The binder covered a surface of β-strands and adjoining loops on a DUF4279 domain-containing protein from Nocardia. This surface combined exposed aromatic and leucine side chains with several aspartates and an arginine-rich stretch. The binder was an 81-residue minibinder that approached it mainly with strands of its own.

Target sequence: MKIRQYSYFELASTIVSAAELTICMGVEPDHLEVKGTTNARGRVRRLHTWRISDDREGAVDEQLERLIDRLEPGRTQLIALASDADIWSRMQVVRFYHDLDGVHYAPGGTPSDQVSEWPRPLGWHLSVPTLEFLSLTATSFDVDEFDLSPDEEDADSSQR

Starting binder sequence: VSVTIERADGRRAVVDFPEPDAEVDIERFEPASPRRAVARINLVSPEATPTTYLVVARFDADGRATSVDVVQTSQRTPGRR

Predicted complex (target, then binder):
Amino acid sequence: MKIRQYSYFELASTIVSAAELTICMGVEPDHLEVKGTTNARGRVRRLHTWRISDDREGAVDEQLERLIDRLEPGRTQLIALASDADIWSRMQVVRFYHDLDGVHYAPGGTPSDQVSEWPRPLGWHLSVPTLEFLSLTATSFDVDEFDLSPDEEDADSSQR
Amino acid sequence: VSVTIERADGRRAVVDFPEPDAEVDIERFEPASPRRAVARINLVSPEATPTTYLVVARFDADGRATSVDVVQTSQRTPGRR
């Protein structure tokens, strides 16, 4: 059974380019998009985007703290950008639950035996320094989650 | 706008979204079950409004799409925080 996540910090703007943001902050992005260019689907990009990502193993707070550490050279500039209506910032987490083996989250439950298949606790938290960063930079925080466990869909196969 | 969500094995589903003429970015994920295709879909409207959808498509044993569940998880208007 695996819980997997990746996290990213993104700046977006209709007028400020990723190159300008890089110069402003002194931090290179992992990925950028240029407004007006065509994406792989033939659609015109509507926004400039600047993004750094972390998909290394670790809890949500560990991934976010590593991203914030990468942003530290530009922290003063990011705080100043918080008042700019043309730029918005997002801290995104995407989480996946693999192979839960039909075990559902049981909040408040007490383990009764040393059963290795007992439900693993689900959850994540943010540190106070992370909360301060999000507040000072006016960064929204979003979490998207998927249950990729096979058992509910596999159990329904007999009805198809 | 119409978006196709497909598995590496060729199973596919078409999903329609209300945003006309949106920029579309698709992040596909492969669950262990061949009965599902899963995607995180980011749309940016012509007004530069980004919207994120989470999508699960389900398939029968013959590989035909039988259902699509869509949840919108975020939408932002430029200039809002």

All structures and binding outcomes described here were computed, not measured. Each step was made on the working design, the best one up to that point, and compared with it. Residues belong to the binder unless labelled as the target's.

## Step 1: T4V/F29A/A48V

T4V/F29A/A48V ranked lower than the starting design and was dropped. F29 in strand 3 had rested against target F96 and F146, and A48 in strand 5 against target L47, while T4 in strand 1 had no lasting contact. The variant could not be placed reliably. Removing a ring from an aromatic cluster was a plausible cost, though that edit was not tested alone.

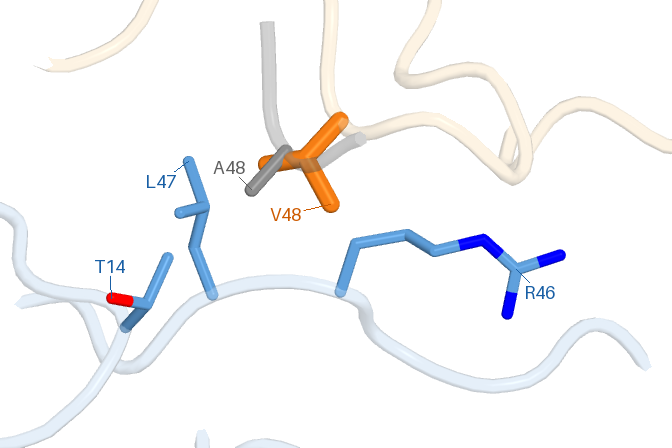
A48V beside target T14, R46 and L47, with the old side chain in gray, the new one in orange and target residues in blue. Here and below, any dashes link polar atoms that lie close in one sampled model; some don't hold up in repeat predictions, and the text doesn't count them.

## Step 2: E23F/E27D

The strand 3 pair E23F/E27D ranked far lower. E23 had lain against target R45 and hydrogen-bonded to the backbone of target R46, and E27 had hydrogen-bonded to target Y6. No dependable binding mode emerged. A phenylalanine side chain cannot make the first bond, and the shorter aspartate may have fallen short of the second.

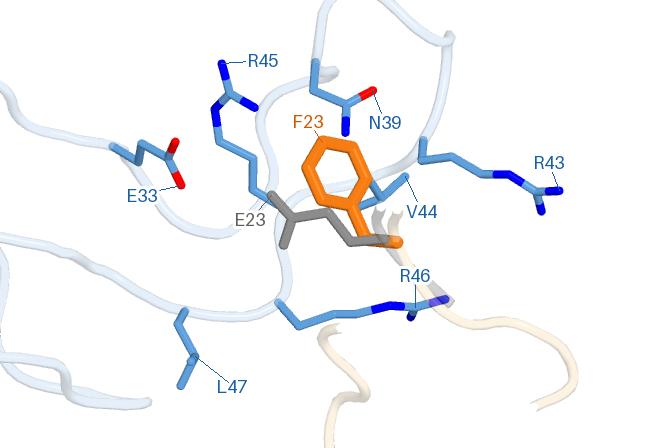
E23F overlaid on the earlier pose, near target E33, R45 and R46.

## Step 3: V1K/E27L/R81E

V1K/E27L/R81E was expected to reduce affinity sharply. V1 had only grazed target R43, and R81, at the end of the C-terminal loop, had leaned on target W88. Leucine at 27 lacked the carboxylate that had bonded to target Y6, and glutamate at 81 is generally a poorer partner than arginine for a tryptophan ring. Either could have mattered, but the new contacts were unresolved.

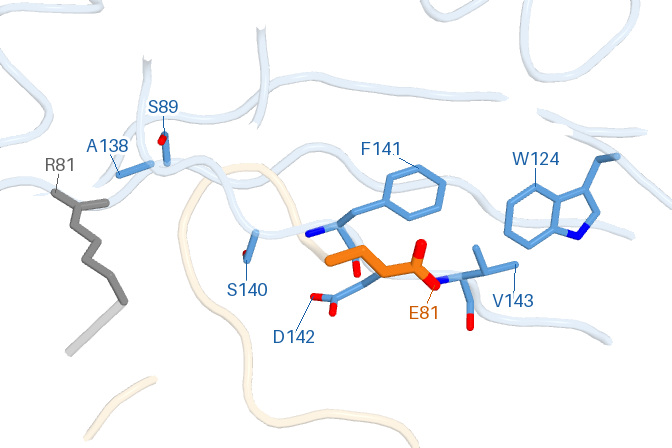
R81E overlaid on the earlier pose, with target S89, S140 and D142.

## Step 4: R35H/R81H

Two loop edits, R35H/R81H, sent the ranking far down. R35 had brushed target S157, whereas R81 had a fuller contact with target W88. Histidine is shorter and mostly neutral, so lost reach or charge may have contributed, although the modelled complex was too uncertain to show this.

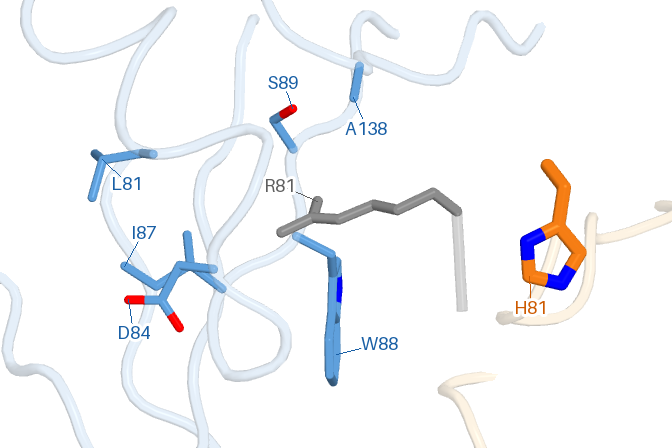
R81H superimposed on the earlier pose, near target D84, I87 and W88.

## Step 5: S45Q/T52Y

S45Q/T52Y also ranked far below the working design. S45 in strand 4 had made glancing contact with target R46, as had T52 in strand 5 with target R90 and D144. Both replacements were larger and might have crowded the interface. With no trustworthy pose for the variant, those faint contacts did not explain so large a drop.

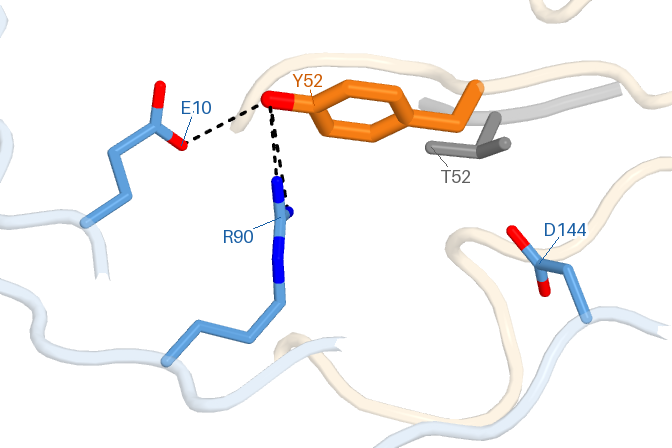
T52Y with target E10, R90 and D144.

## Step 6: E23D/R36T

A large loss of affinity was predicted for E23D/R36T. R36 in strand 4 had stretched along target L148 and hydrogen-bonded to the backbone of target D147, L148 and S149. E23 had likewise reached the backbone of target R46. The variant's placement was uncertain, but both edits shortened side chains that bonded to the target's main chain, suggesting that reach mattered.

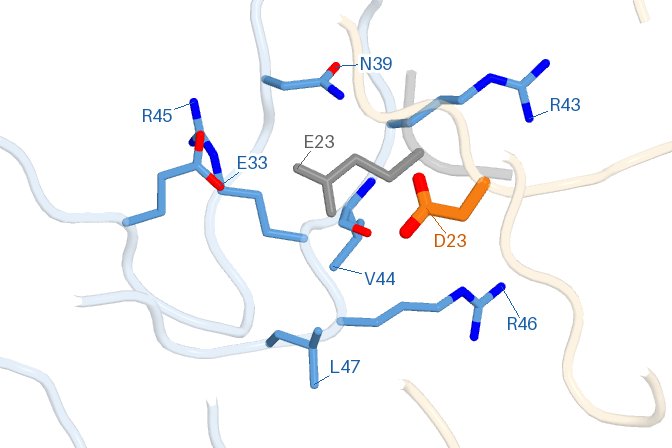
E23D among target E33, R45 and R46.

## Step 7: A48I/R76K/R81E

A48I/R76K/R81E ranked lower. R76 in strand 6 had formed a salt bridge with target D142 while lying against the like-charged target R90, and lysine kept that positive charge. Isoleucine added bulk where A48 had met target L47, and glutamate reversed the charge beside target W88. No clear pose was obtained, and the effects could not be separated.

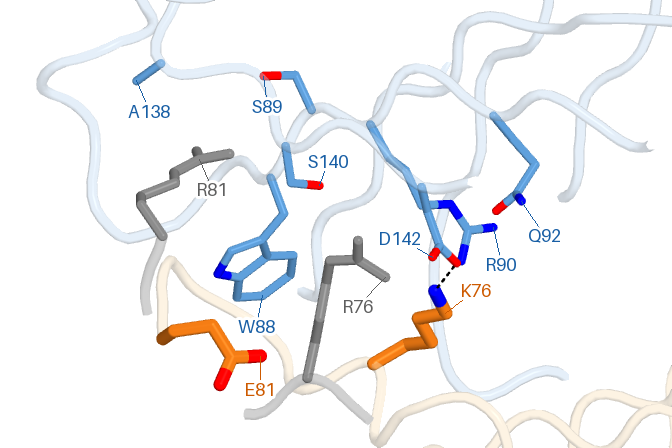
R76K and R81E near target W88, R90 and D142.

## Step 8: P78I/R81P

P78I/R81P left the ranking essentially unchanged, so the starting sequence remained the working design. In the C-terminal loop, I78 lay against target W88 as proline had, while P81 gave up the arginine's contact with that ring. Elsewhere, E23 gained contact with target V44, and A48 parted from target L47. Arginine at 81 therefore seemed dispensable, at least alongside I78.

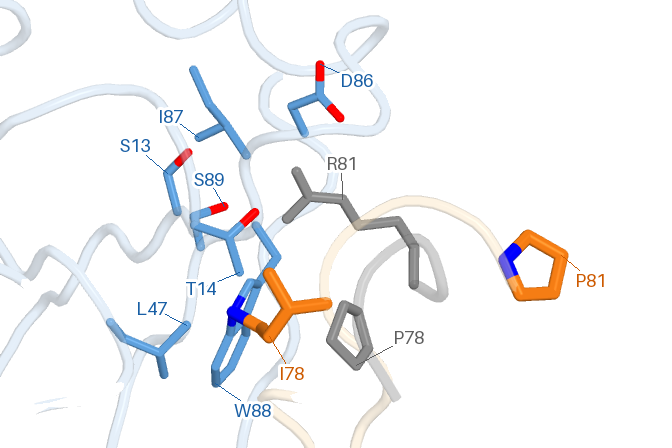
P78I and R81P with target L47, I87 and W88.

## Step 9: R36H/L54R

With R36H/L54R, the design ranked far lower. L54 in strand 5 had sat against target D144 and F146. Arginine might in principle pair with that aspartate, but it also brought a long, charged group to a partly hydrophobic patch. Histidine at 36 probably could not match arginine's backbone bonds around target L148. Both explanations were inferences, since the variant had no well-defined placement.

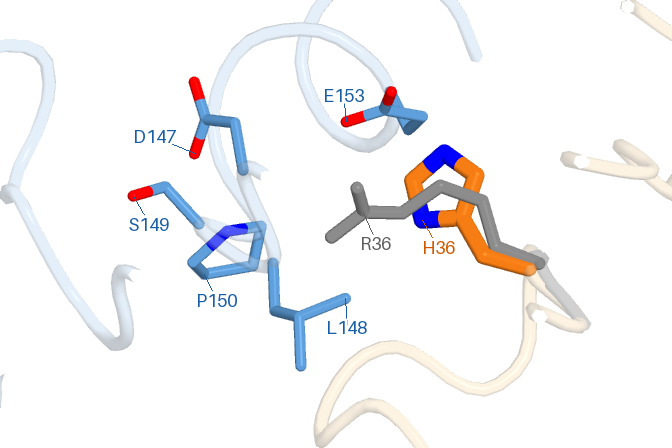
R36H overlaid on the earlier pose, beside target D147, L148 and S149.

## Step 10: E6P/S45D/R76V

E6P/S45D/R76V ranked higher and became the working design. D45 formed a salt bridge with target R46, which serine had hardly reached. V76 gave up the bridge to target D142 and only skimmed target R90 and S140, but it removed a positive charge from beside target R90. Position 6 in strand 1 had no stable contact before or after. Better charge matching was a reasonable explanation, though no edit was isolated.

The pose also shifted. D25 gained a salt bridge with target R51 while nearing the like-charged target E33, and E27 settled against target Y6. D21 lost its bonds to target R46, and V24 its backbone bond to target N39.

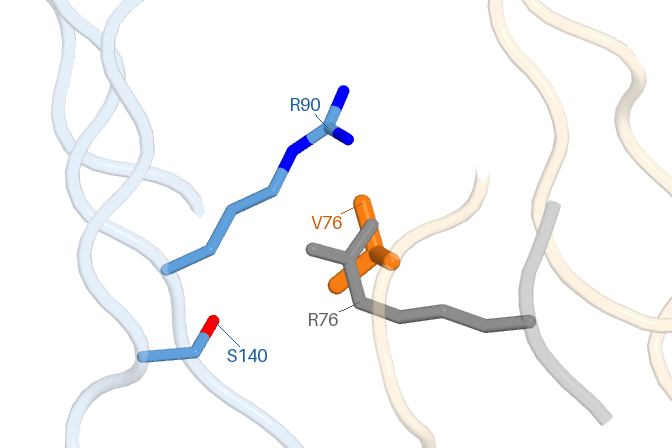
R76V near target R90 and S140, with the old binder laid onto the new pose.

## Step 11: D25R/D45Q/P46Y

D25R/D45Q/P46Y was expected to reduce affinity greatly and was discarded. It removed the acids that had paired with target R51 and R46, placing a positive charge at 25 in strand 3. It also put a bulky ring where the loop residue P46 had nestled against target T14, R46 and L47. The new arrangement was unresolved, but the result was consistent with acids suiting this arginine-rich region.

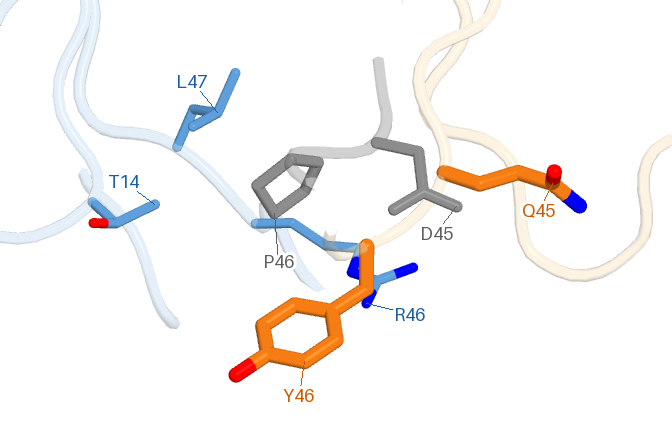
P46Y and D45Q superimposed on the earlier pose, with target T14, R46 and L47.

## Step 12: V44M/R80L

V44M/R80L ranked far lower. V44 in strand 4 had contacted target L47, and R80 in the C-terminal loop had lain on target W88. Methionine is longer and less strand-favoring than valine, and leucine cannot offer a ring the cation that arginine can. Without a credible pose, neither explanation could be confirmed.

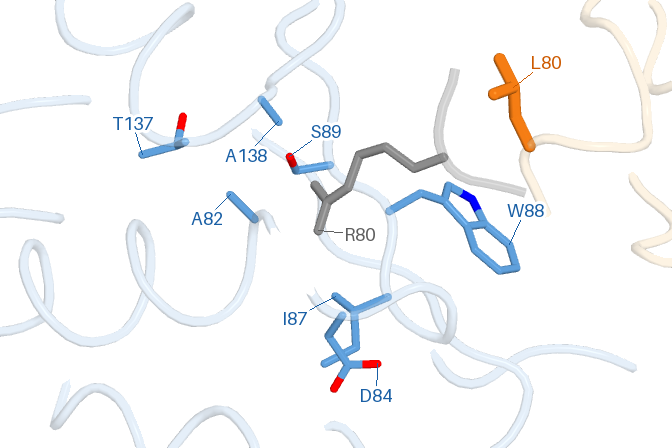
R80L overlaid on the earlier pose, near target I87, W88 and S89.

## Step 13: P50I/V56D

The strand 5 edits P50I/V56D were expected to enhance affinity and were carried forward. P50 had no persistent contact in the working design, whereas I50 reached both target L47 and W88. Position 56 made no steady contact as either residue. A branched hydrophobic side chain suits both a strand and that nonpolar patch, making P50I the likelier contributor, though it was not tested alone.

Elsewhere, D21 regained its salt bridge with target R46, R36 bonded to the backbone of target D147, and V38 met target F146. D25 moved away from target E33 and R51, and E30 from target R4.

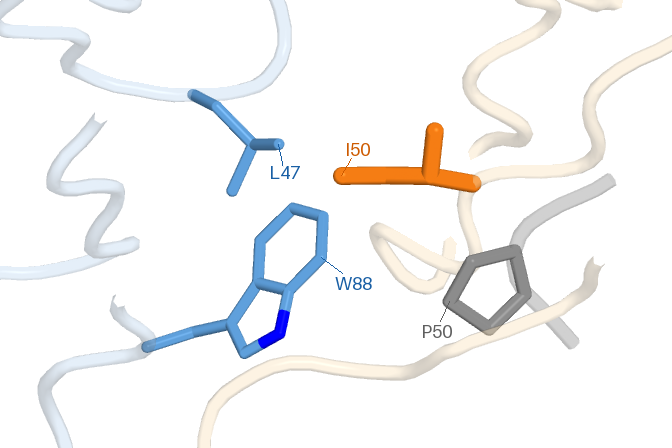
P50I with target L47 and W88.

## Step 14: E27V/R36E/L54S

The ranking fell steeply with E27V/R36E/L54S. E27 had been lying against target Y6 and Y8 and hydrogen-bonding to both, R36 had bonded to the backbone of target D147, and L54 had covered target D144 and F146. The edits removed a hydrogen-bond acceptor, a donor and a hydrophobic side chain, respectively. Any of these might have explained why no convincing complex emerged.

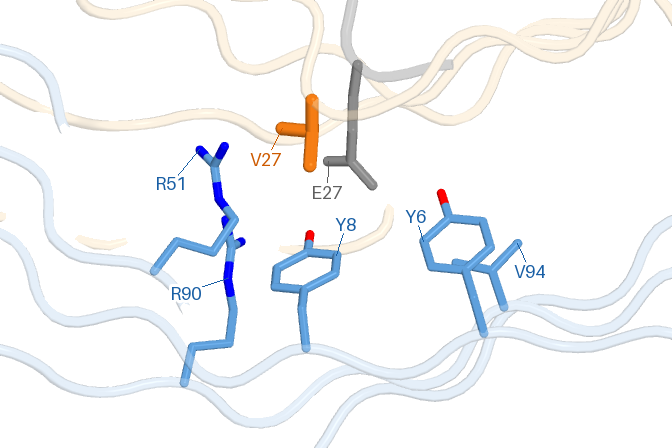
E27V near target Y6, Y8 and R51.

## Step 15: R28M/P46E/P78L

R28M/P46E/P78L ranked about level with the working design and was not kept. M28 in strand 3 retained contact with target Y6 and added target F96 and F146. L78 added target A12 to proline's contacts with target L47 and W88, while E46 only grazed target R46, on which proline had rested. R36 gained a salt bridge with target D154, but E30 lost target F96, R40 lost target F146, and D25 again approached target E33. Gains and losses may have cancelled.

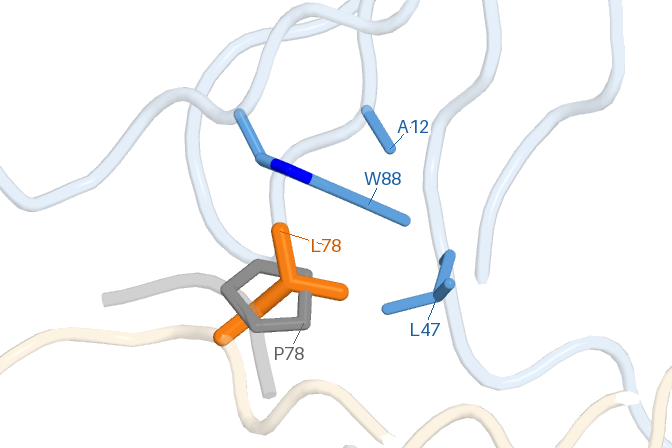
P78L with target A12, L47 and W88.

## Step 16: R7Y/P46A/P78L

R7Y/P46A/P78L ranked higher and was adopted as the working design. L78 again spanned target A12, L47 and W88, A46 had only faint contact with target R46, and position 7 in strand 1 stayed off the interface. E23 gained contact with target R46, and E30 a hydrogen bond to target H98. Meanwhile, D21 and E23 let go of target R43, A48 left target L47, and D25 neared target E33.

Since L78 had made the same contacts in step 15 without a net gain, they did not by themselves explain the result. The accompanying edits presumably made the difference between the two steps.

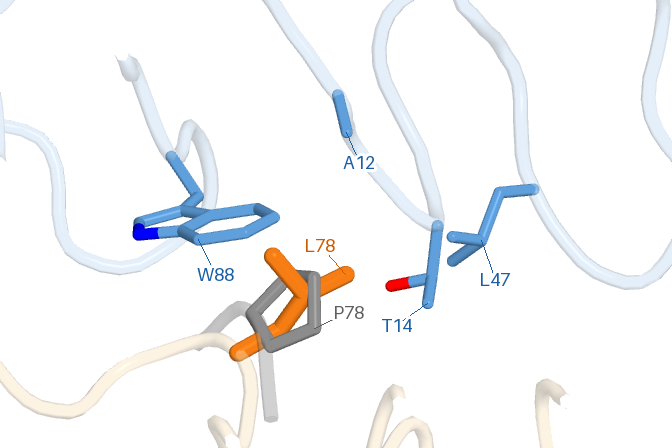
P78L beside target A12, T14, L47 and W88.

## Step 17: V44W/R81T

V44W/R81T was expected to reduce affinity and was set aside. W44 kept contact with target R46 and L47 and added target T49, but lost valine's backbone hydrogen bond to target R46. T81 made no lasting contact, whereas R81 had by now been bonding to the backbone of target A82 and I87. E23 no longer rested on target R46, nor L78 on target L47, suggesting that the large ring displaced its neighbours.

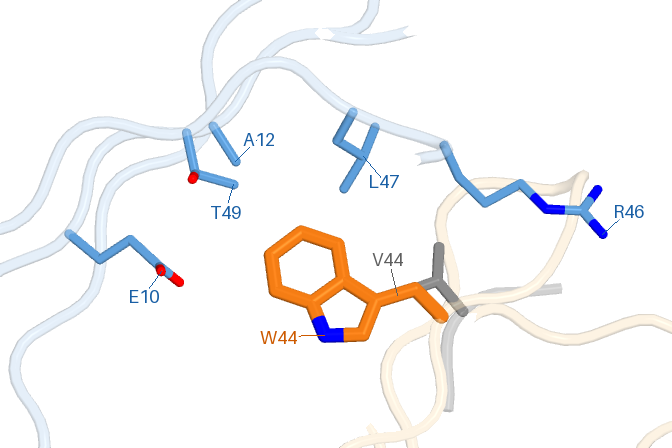
V44W with target R46, L47 and T49.

## The resulting design

The best design overall came from step 16 and carried E6P/R7Y/S45D/P46A/P50I/V56D/R76V/P78L. It ranked far higher than the start, and its interface was predicted with confidence.

Final binder sequence: VSVTIPYADGRRAVVDFPEPDAEVDIERFEPASPRRAVARINLVDAEATITTYLVDARFDADGRATSVDVVQTSQVTLGRR

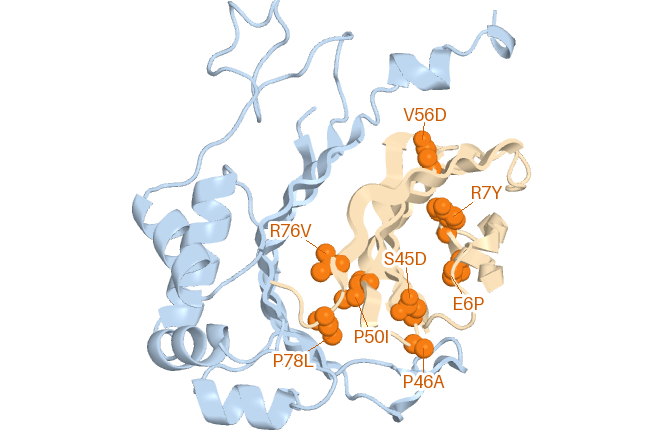
The whole final complex, with the target in pale blue, the binder in pale orange and side chains that differ from the start as orange spheres.

## What this target wants from a binder

The predictions favored aliphatic side chains on two hydrophobic patches. V44, I50, V76 and L78 covered the area around target L47 and W88, while A32, V38 and L54 covered that around target F146 and L148, joined by the long side chain of R36.

The polar contacts favored side chains with reach. E27 bonded to target Y6 and Y8, E23 to the backbone of target R46, and R40 to target Y8, Q92 and D144. T73 also bonded to target D144, while E30 and R58 formed salt bridges with target R4 and E153, respectively. Backbone hydrogen bonds from S2, D21, V24 and V44 held the target's arginine-rich stretch. An acid at 45 and a neutral residue at 76 arrived together in a gain, although the D45 salt bridge was not among the final contacts.

The predictions disfavored variants that shortened or removed the glutamates at 23 and 27, replaced R36, made L54 polar or charged, or enlarged V44. Those edits always came with others, so they are cautions rather than separate rules. Added contacts alone did not ensure a higher ranking, particularly when neighbouring contacts or backbone hydrogen bonds were lost in exchange.